Designing a minibinder for a DUF861 protein

The binder covers a patch of strands and neighboring loops on the DUF861 domain-containing protein of Pseudaminobacter arsenicus. All structures and binding effects described here are computed, not measured.

Target sequence: MVRIHEANAEKVTTNDLPTRTDGNPVHDSWPVFKNVNEKVRSGIWQSSAGAWVTEISGYTEFCYLIEGEALVTDQDGRVNHIKAGDAFVMPDGFTGRWEVAQFVKKYFVIANT

Starting binder: DEDLSEEEIRAKIRKLMAEIRRTARNDGASKAGLRKIRRLFREARRLARDYDPEDDSEIQDLIDQLNQ

Structure prediction before any mutation:
């Protein structure tokens, strides 16, 4: 059993996102778990305020929001308000825009598809 | 694009990445902009897959910069 906890990984920080659309959001991730063939990965991720585009290909991502909130607009123009306690999936082929007013943190599981 | 050199492939991918960035800034909140960005990502990955020679980590690094 592997606990998903920040103490179980070294933080990886990404700034100056290539697809940022507003502000200067900083993404931190804790890549806590990878299986032996690395097709399944899990950990913790967070972002400061800002906006960016996300494009997902070759994998599917399950998310559970731990803290904060975001607006996520999908490629069909649907706006989803995601807040702490919500679970959602960004499937393979997802393209959307994230907007974070203050802060957001989530658990994630990524599986190659 | 069948007989493109490695250098030509890198140049094409860099151009696609620049267009993704421009589209995100100018149209990233619109359906049309998001669909265009999706098409541009798909083309960049196709080039990287089809023309990824034995020790070409530079192309893979460019694609990884677009993924979280």
């Amino acid at each position: 059993m592997v606990r998903i906890h920040e103490a179980n990984a070294e933080k990886v920080t990404t700034n100056d996102l290539p697809t940022r659309t507003d502000g200067n959001p900083v993404h931190d991730s804790w890549p806590v778990f990878k299986n032996v063939n690395e097709k399944v990965r899990s950990g913790i991720w967070q972002s400061s305020a800002g906006a960016w585009v996300t494009e997902i290909s070759g994998y599917t991502e399950f998310c559970y929001l731990i803290e904060g909130e975001a607006l996520v607009t999908d490629q069909d123009g649907r706006v989803n308000h995601i807040k702490a306690g919500d679970a959602f999936v960004m499937p393979d082929g997802f393209t959307g825009r994230w907007e974070v007013a203050q802060f957001v943190k989530k658990y994630f599981v990524i599986a190659n598809t | 694009d069948e007989d493109l050199s490695e250098e030509e492939i890198r140049a094409k991918i860099r151009k696609l990445m620049a267009e993704i960035r421009r589209t995100a800034r100018n149209d990233g909140a619109s359906k049309a902009g998001l669909r265009k960005i999706r098409r541009l990502f798909r083309e960049a990955r196709r080039l990287a897959r089809d023309y990824d020679p034995e020790d070409d980590s530079e192309i893979q690094d460019l694609i990884d910069q677009l993924n979280q």

Each candidate is compared with the parent sequence, the best design up to that point.

1. Problem: What does glycine in place of Ala24, in the binder's first helix, do? Solution: It is predicted to strengthen binding and joins the parent sequence. Alanine touched the target's Thr19, whereas glycine makes a backbone hydrogen bond to target Arg97. Binder Arg21 also gains a hydrogen bond to the backbone of target Arg20, though binder Leu34 loses target Val53. Removing the methyl group may let the helix settle closer.

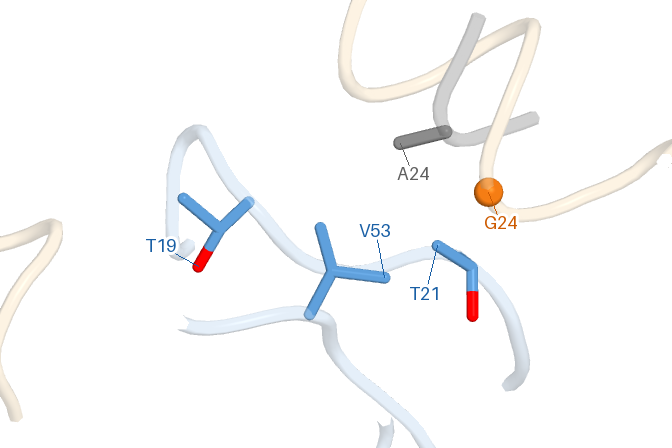
Glycine in place of Ala24 near target Thr19, Thr21 and Val53, with the old side chain gray, the new orange and target residues blue. The close-ups each come from a single predicted structure, whose polar contacts are dashed; the text counts only contacts that most of the models share.

2. Problem: How does glutamine in place of Ile37, in the second helix, fare? Solution: Predicted binding weakens sharply. Isoleucine rested against the target's Val53 and Thr95, and the candidate has no reliable pose. A polar amide probably suits those methyl groups poorly.

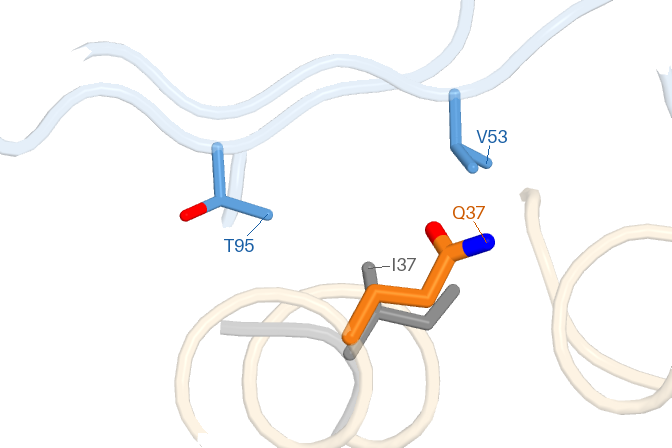
Glutamine in place of Ile37, overlaid on the earlier pose, with target Val53 and Thr95.

3. Problem: What follows from asparagine in place of Gln68, the binder's last residue? Solution: Predicted binding is essentially unchanged, so glutamine stays. Either amide only grazes the target's His27, which may be why length matters little.

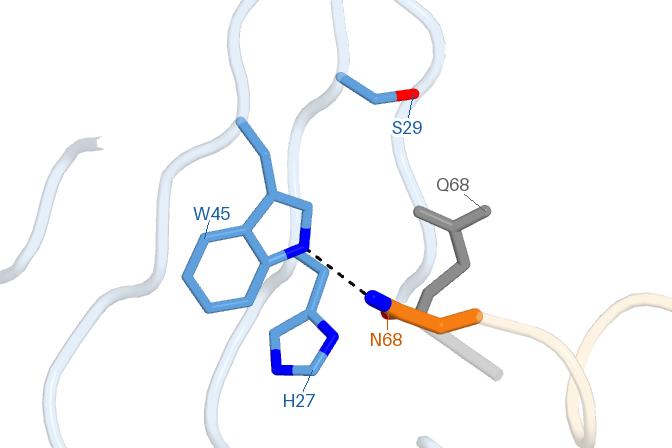
Asparagine in place of Gln68, with target His27, Ser29 and Trp45.

4. Problem: What about leucine in place of Arg21, in the first helix, with asparagine in place of loop residue Ala29? Solution: The pair is predicted to weaken binding, and its pose is uncertain. Arginine hydrogen-bonded to the backbone of target Arg20, which a leucine side chain cannot do, while alanine brushed target Thr73 and Arg97. Either substitution could be responsible.

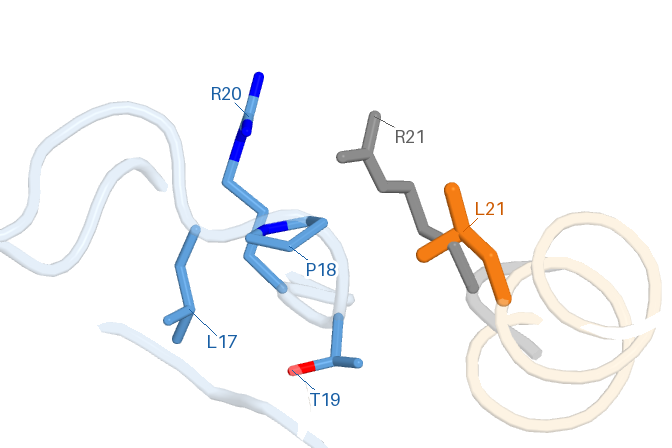
Leucine in place of Arg21, with target Leu17, Pro18, Thr19 and Arg20.

5. Problem: What does tryptophan in place of Phe41, in the second helix, do? Solution: It is predicted to weaken binding greatly. Phenylalanine lay against the target's Thr19, Val53, Thr54 and Glu55. The candidate finds no dependable pose, perhaps because the larger ring does not fit.

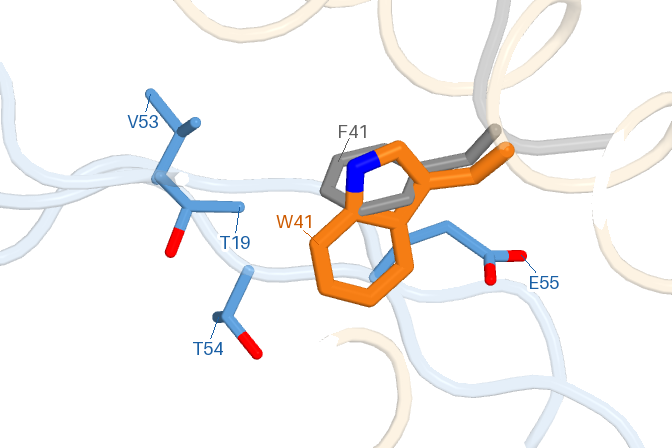
Tryptophan in place of Phe41, with target Thr19, Val53, Thr54 and Glu55.

6. Problem: How do asparagine in place of Leu34 and glutamine in place of Phe41 fare together? Solution: Binding is predicted to be far weaker, with no trustworthy pose. Leucine met the target's Thr73, Gln75 and Gly96, and phenylalanine covered the patch around target Val53. Making this face of the second helix polar probably costs nonpolar contact, though the two effects cannot be separated.

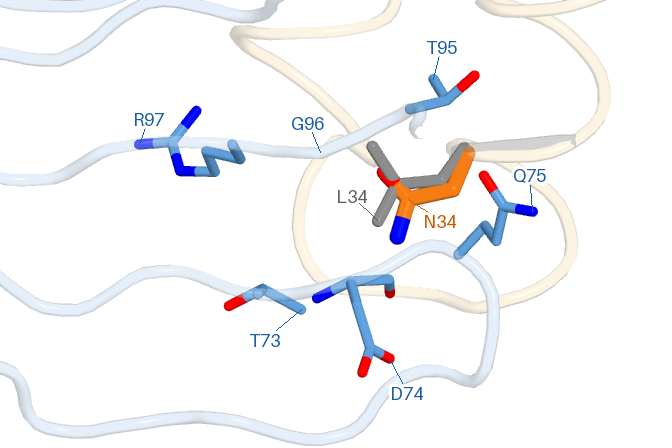
Asparagine in place of Leu34, overlaid on the earlier pose, with target Thr73, Gln75 and Gly96 among the residues drawn.

7. Problem: What happens with threonine in place of Ile37? Solution: Predicted binding weakens, and the pose becomes uncertain. Threonine keeps isoleucine's branching but is shorter and carries a hydroxyl, so it likely covers the target's Val53 and Thr95 less well.

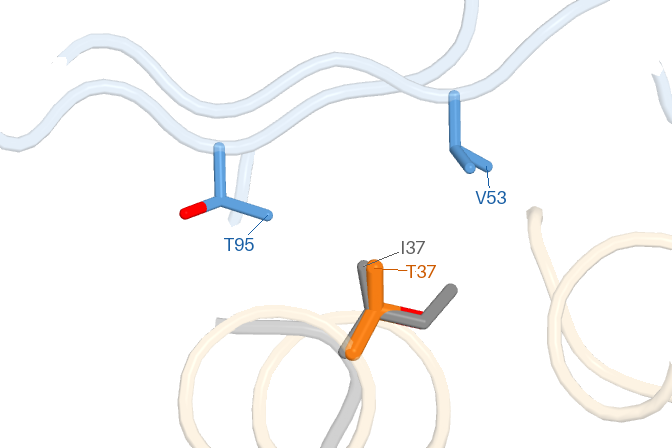
Threonine in place of Ile37, with target Val53 and Thr95.

8. Problem: What comes of tyrosine in place of Gly28, in the loop after the first helix? Solution: This is predicted to weaken binding. Glycine just reached the target's Arg97, and the candidate cannot be placed reliably. The loop may need glycine's flexibility or lack room for a ring.

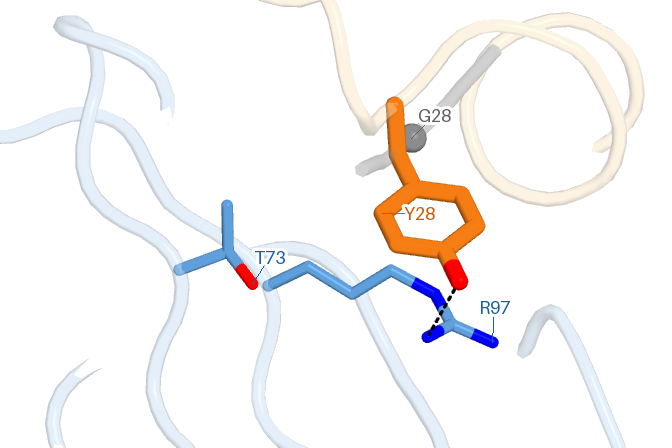
Tyrosine in place of Gly28, with target Thr73 and Arg97.

9. Problem: How does asparagine in place of Phe41 fare? Solution: A large loss of binding is predicted, without a credible pose. The amide is probably too polar to replace the ring against the target's Thr19 and Val53.

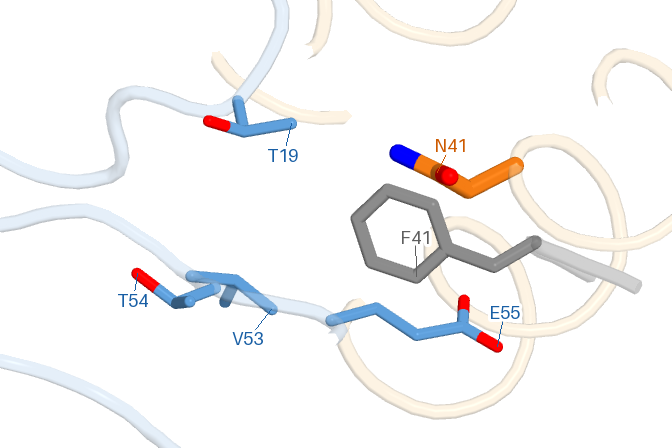
Asparagine in place of Phe41, with target Thr19, Val53, Thr54 and Glu55.

10. Problem: What does glutamine in place of Arg21 do? Solution: Predicted binding stays about level, and arginine is retained. Glutamine preserves the hydrogen bond to the backbone of target Arg20. It gives up close contact with that residue but also removes a like-charge pairing, and these effects may cancel.

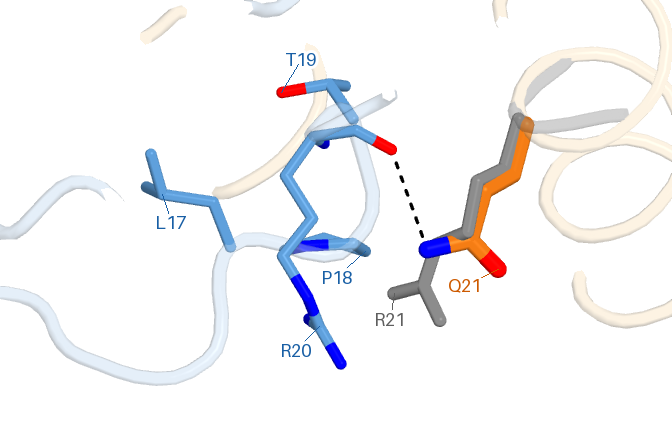
Glutamine in place of Arg21, with target Leu17, Pro18, Thr19 and Arg20.

11. Problem: What about glutamine in place of Arg25, in the first helix, with tyrosine in place of Phe41? Solution: Together they are predicted to weaken binding, leaving the pose in doubt. Arginine leaned on the target's Thr21, and tyrosine adds a hydroxyl to a ring that sat by target Val53 and Glu55. Neither substitution can be singled out.

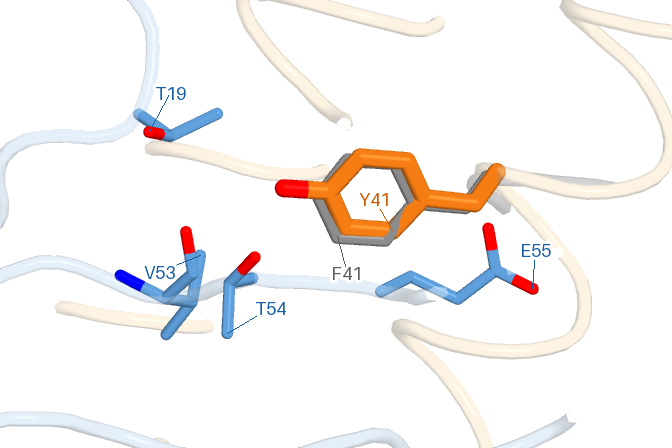
Tyrosine in place of Phe41, with target Thr19, Val53, Thr54 and Glu55.

12. Problem: How do phenylalanine in place of Met17, in the first helix, and serine in place of Ala29 fare? Solution: They are predicted to strengthen binding, and both enter the parent sequence. Phenylalanine keeps methionine's contact with the target's Pro18 and adds Thr19. Serine skims target Gly77 as well as Thr73 and Arg97. Aromatic rings often pair well with proline, but the credit belongs to the pair.

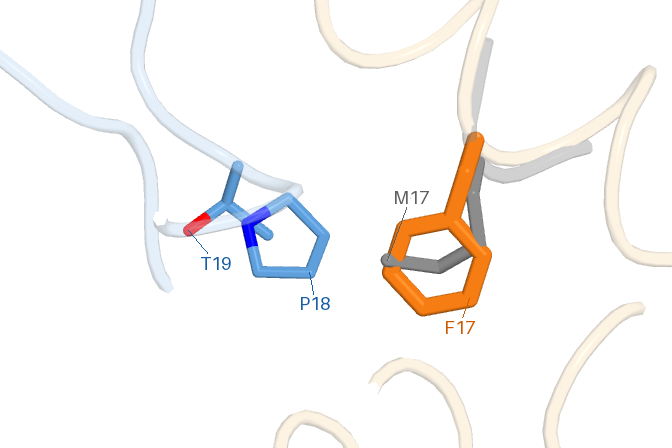
Phenylalanine in place of Met17, with target Pro18 and Thr19.

13. Problem: What follows from lysine in place of Arg38, in the second helix, with asparagine in place of Leu62, in the third? Solution: Weaker binding is predicted. Lysine still meets the target's Thr95 and adds a hydrogen bond to the Gly93 backbone, but asparagine hardly reaches target Pro18, which leucine covered. Binder Arg21 switches its hydrogen bond from the backbone of target Arg20 to that of Pro18. Lost nonpolar contact may matter, though neither substitution is isolated.

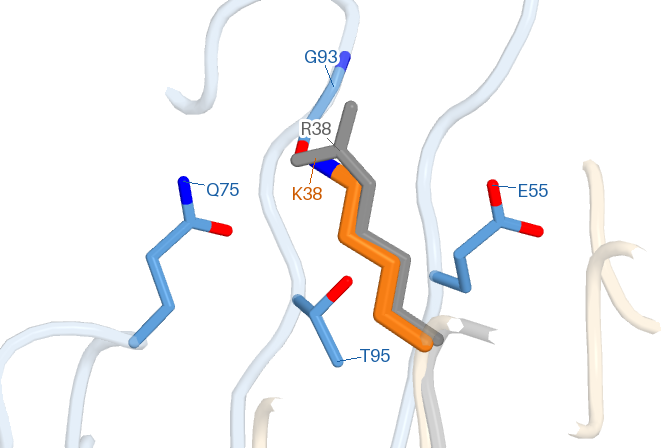
Lysine in place of Arg38, with target Glu55, Gln75, Gly93 and Thr95.

14. Problem: What does tyrosine in place of Arg38 do? Solution: It is predicted to weaken binding. Both side chains touch the target's Thr95. Despite new contacts elsewhere, binder Phe17 and Arg21 lose target Pro18, and Arg21 also loses target Thr19, suggesting that the ring disturbs the seating of the first helix.

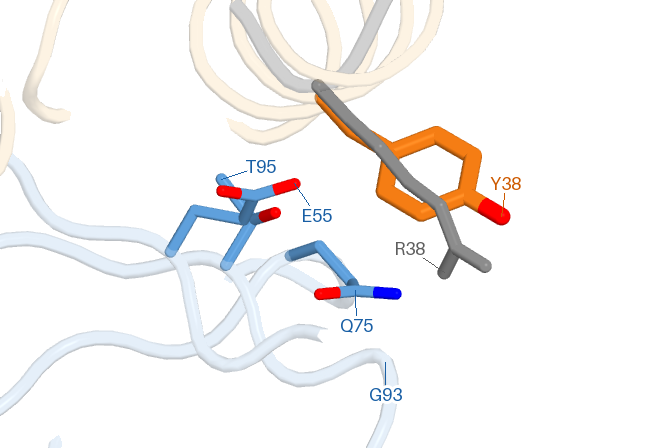
Tyrosine in place of Arg38, with target Glu55, Gln75, Gly93 and Thr95.

15. Problem: How does valine in place of Phe41 fare? Solution: It is predicted to strengthen binding greatly and is carried forward. Of the ring's partners, valine keeps only target Glu55, and the pose shifts. Binder Ile20 now meets target Thr19 as binder Phe17 and Arg21 leave it. Arg21 trades its bond to target Arg20 for a salt bridge and a hydrogen bond to the backbone of target Asp16. A compact, nonpolar side chain seems to permit a better fit that neither rings nor amides achieved.

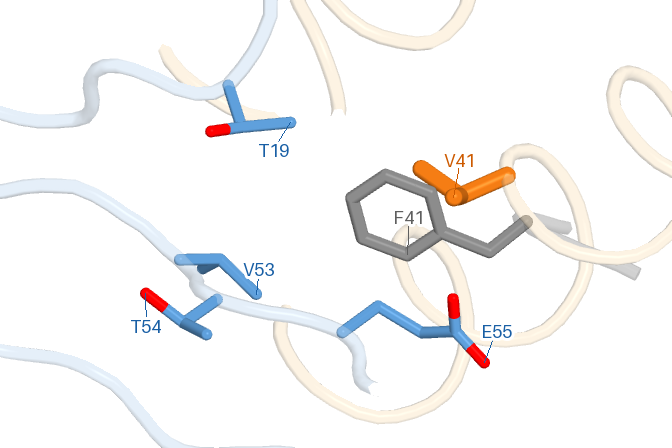
Valine in place of Phe41, with target Thr19, Val53, Thr54 and Glu55.

16. Problem: What happens with tyrosine in place of Ile37? Solution: Predicted binding falls steeply. Tyrosine keeps the contact with target Val53, hydrogen-bonds to its backbone and reaches target Thr19. However, binder Ile20 loses Thr19, binder Arg38 loses contact with target Gln75, and binder Gln68 loses its hydrogen bond to target Ser29. The ring may crowd its neighbors out of position.

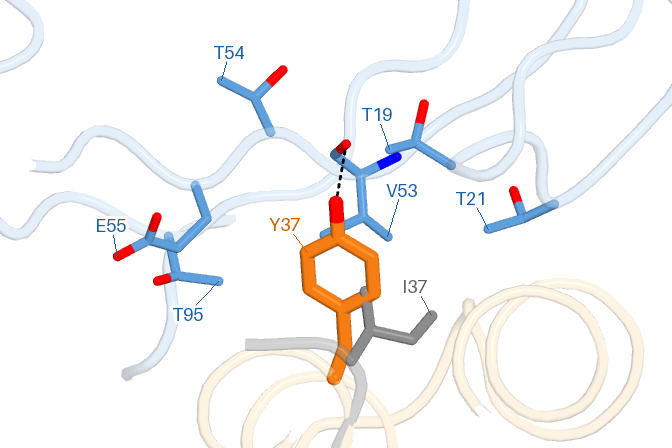
Tyrosine in place of Ile37, with target Thr19, Val53 and Thr95 among the residues drawn.

Candidate 15 is the best overall, with a confidently modelled interface and far stronger predicted binding than the start. It carries Phe17, Gly24, Ser29 and Val41.

Final binder: DEDLSEEEIRAKIRKLFAEIRRTGRNDGSSKAGLRKIRRLVREARRLARDYDPEDDSEIQDLIDQLNQ

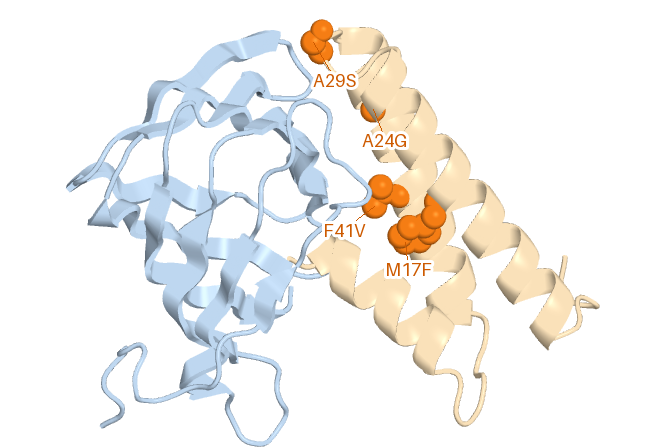
The final complex, with the target pale blue, the binder pale orange and side chains that differ from the start as orange spheres.

Against this target, the predictions favor an aliphatic face on the binder's second helix: Leu34 and Ile37 over target Val53, and a compact Val41 beside target Glu55. Binder Phe17 and Ile20 add nonpolar cover for the target's Pro18 and Thr19. Arginines supply polar contacts, with binder Arg21 reaching target Asp16, Arg38 reaching target Gln75, Thr95 and the Gly93 backbone, and Arg42 and Arg45 pairing with target Glu55. Glycine is favored at binder positions 24 and 28, and in the final model it is Gly28 that hydrogen-bonds to target Arg97. The predictions argue against polar side chains at binder positions 37 and 41, and against aromatic rings at 28, 37, 38 and 41.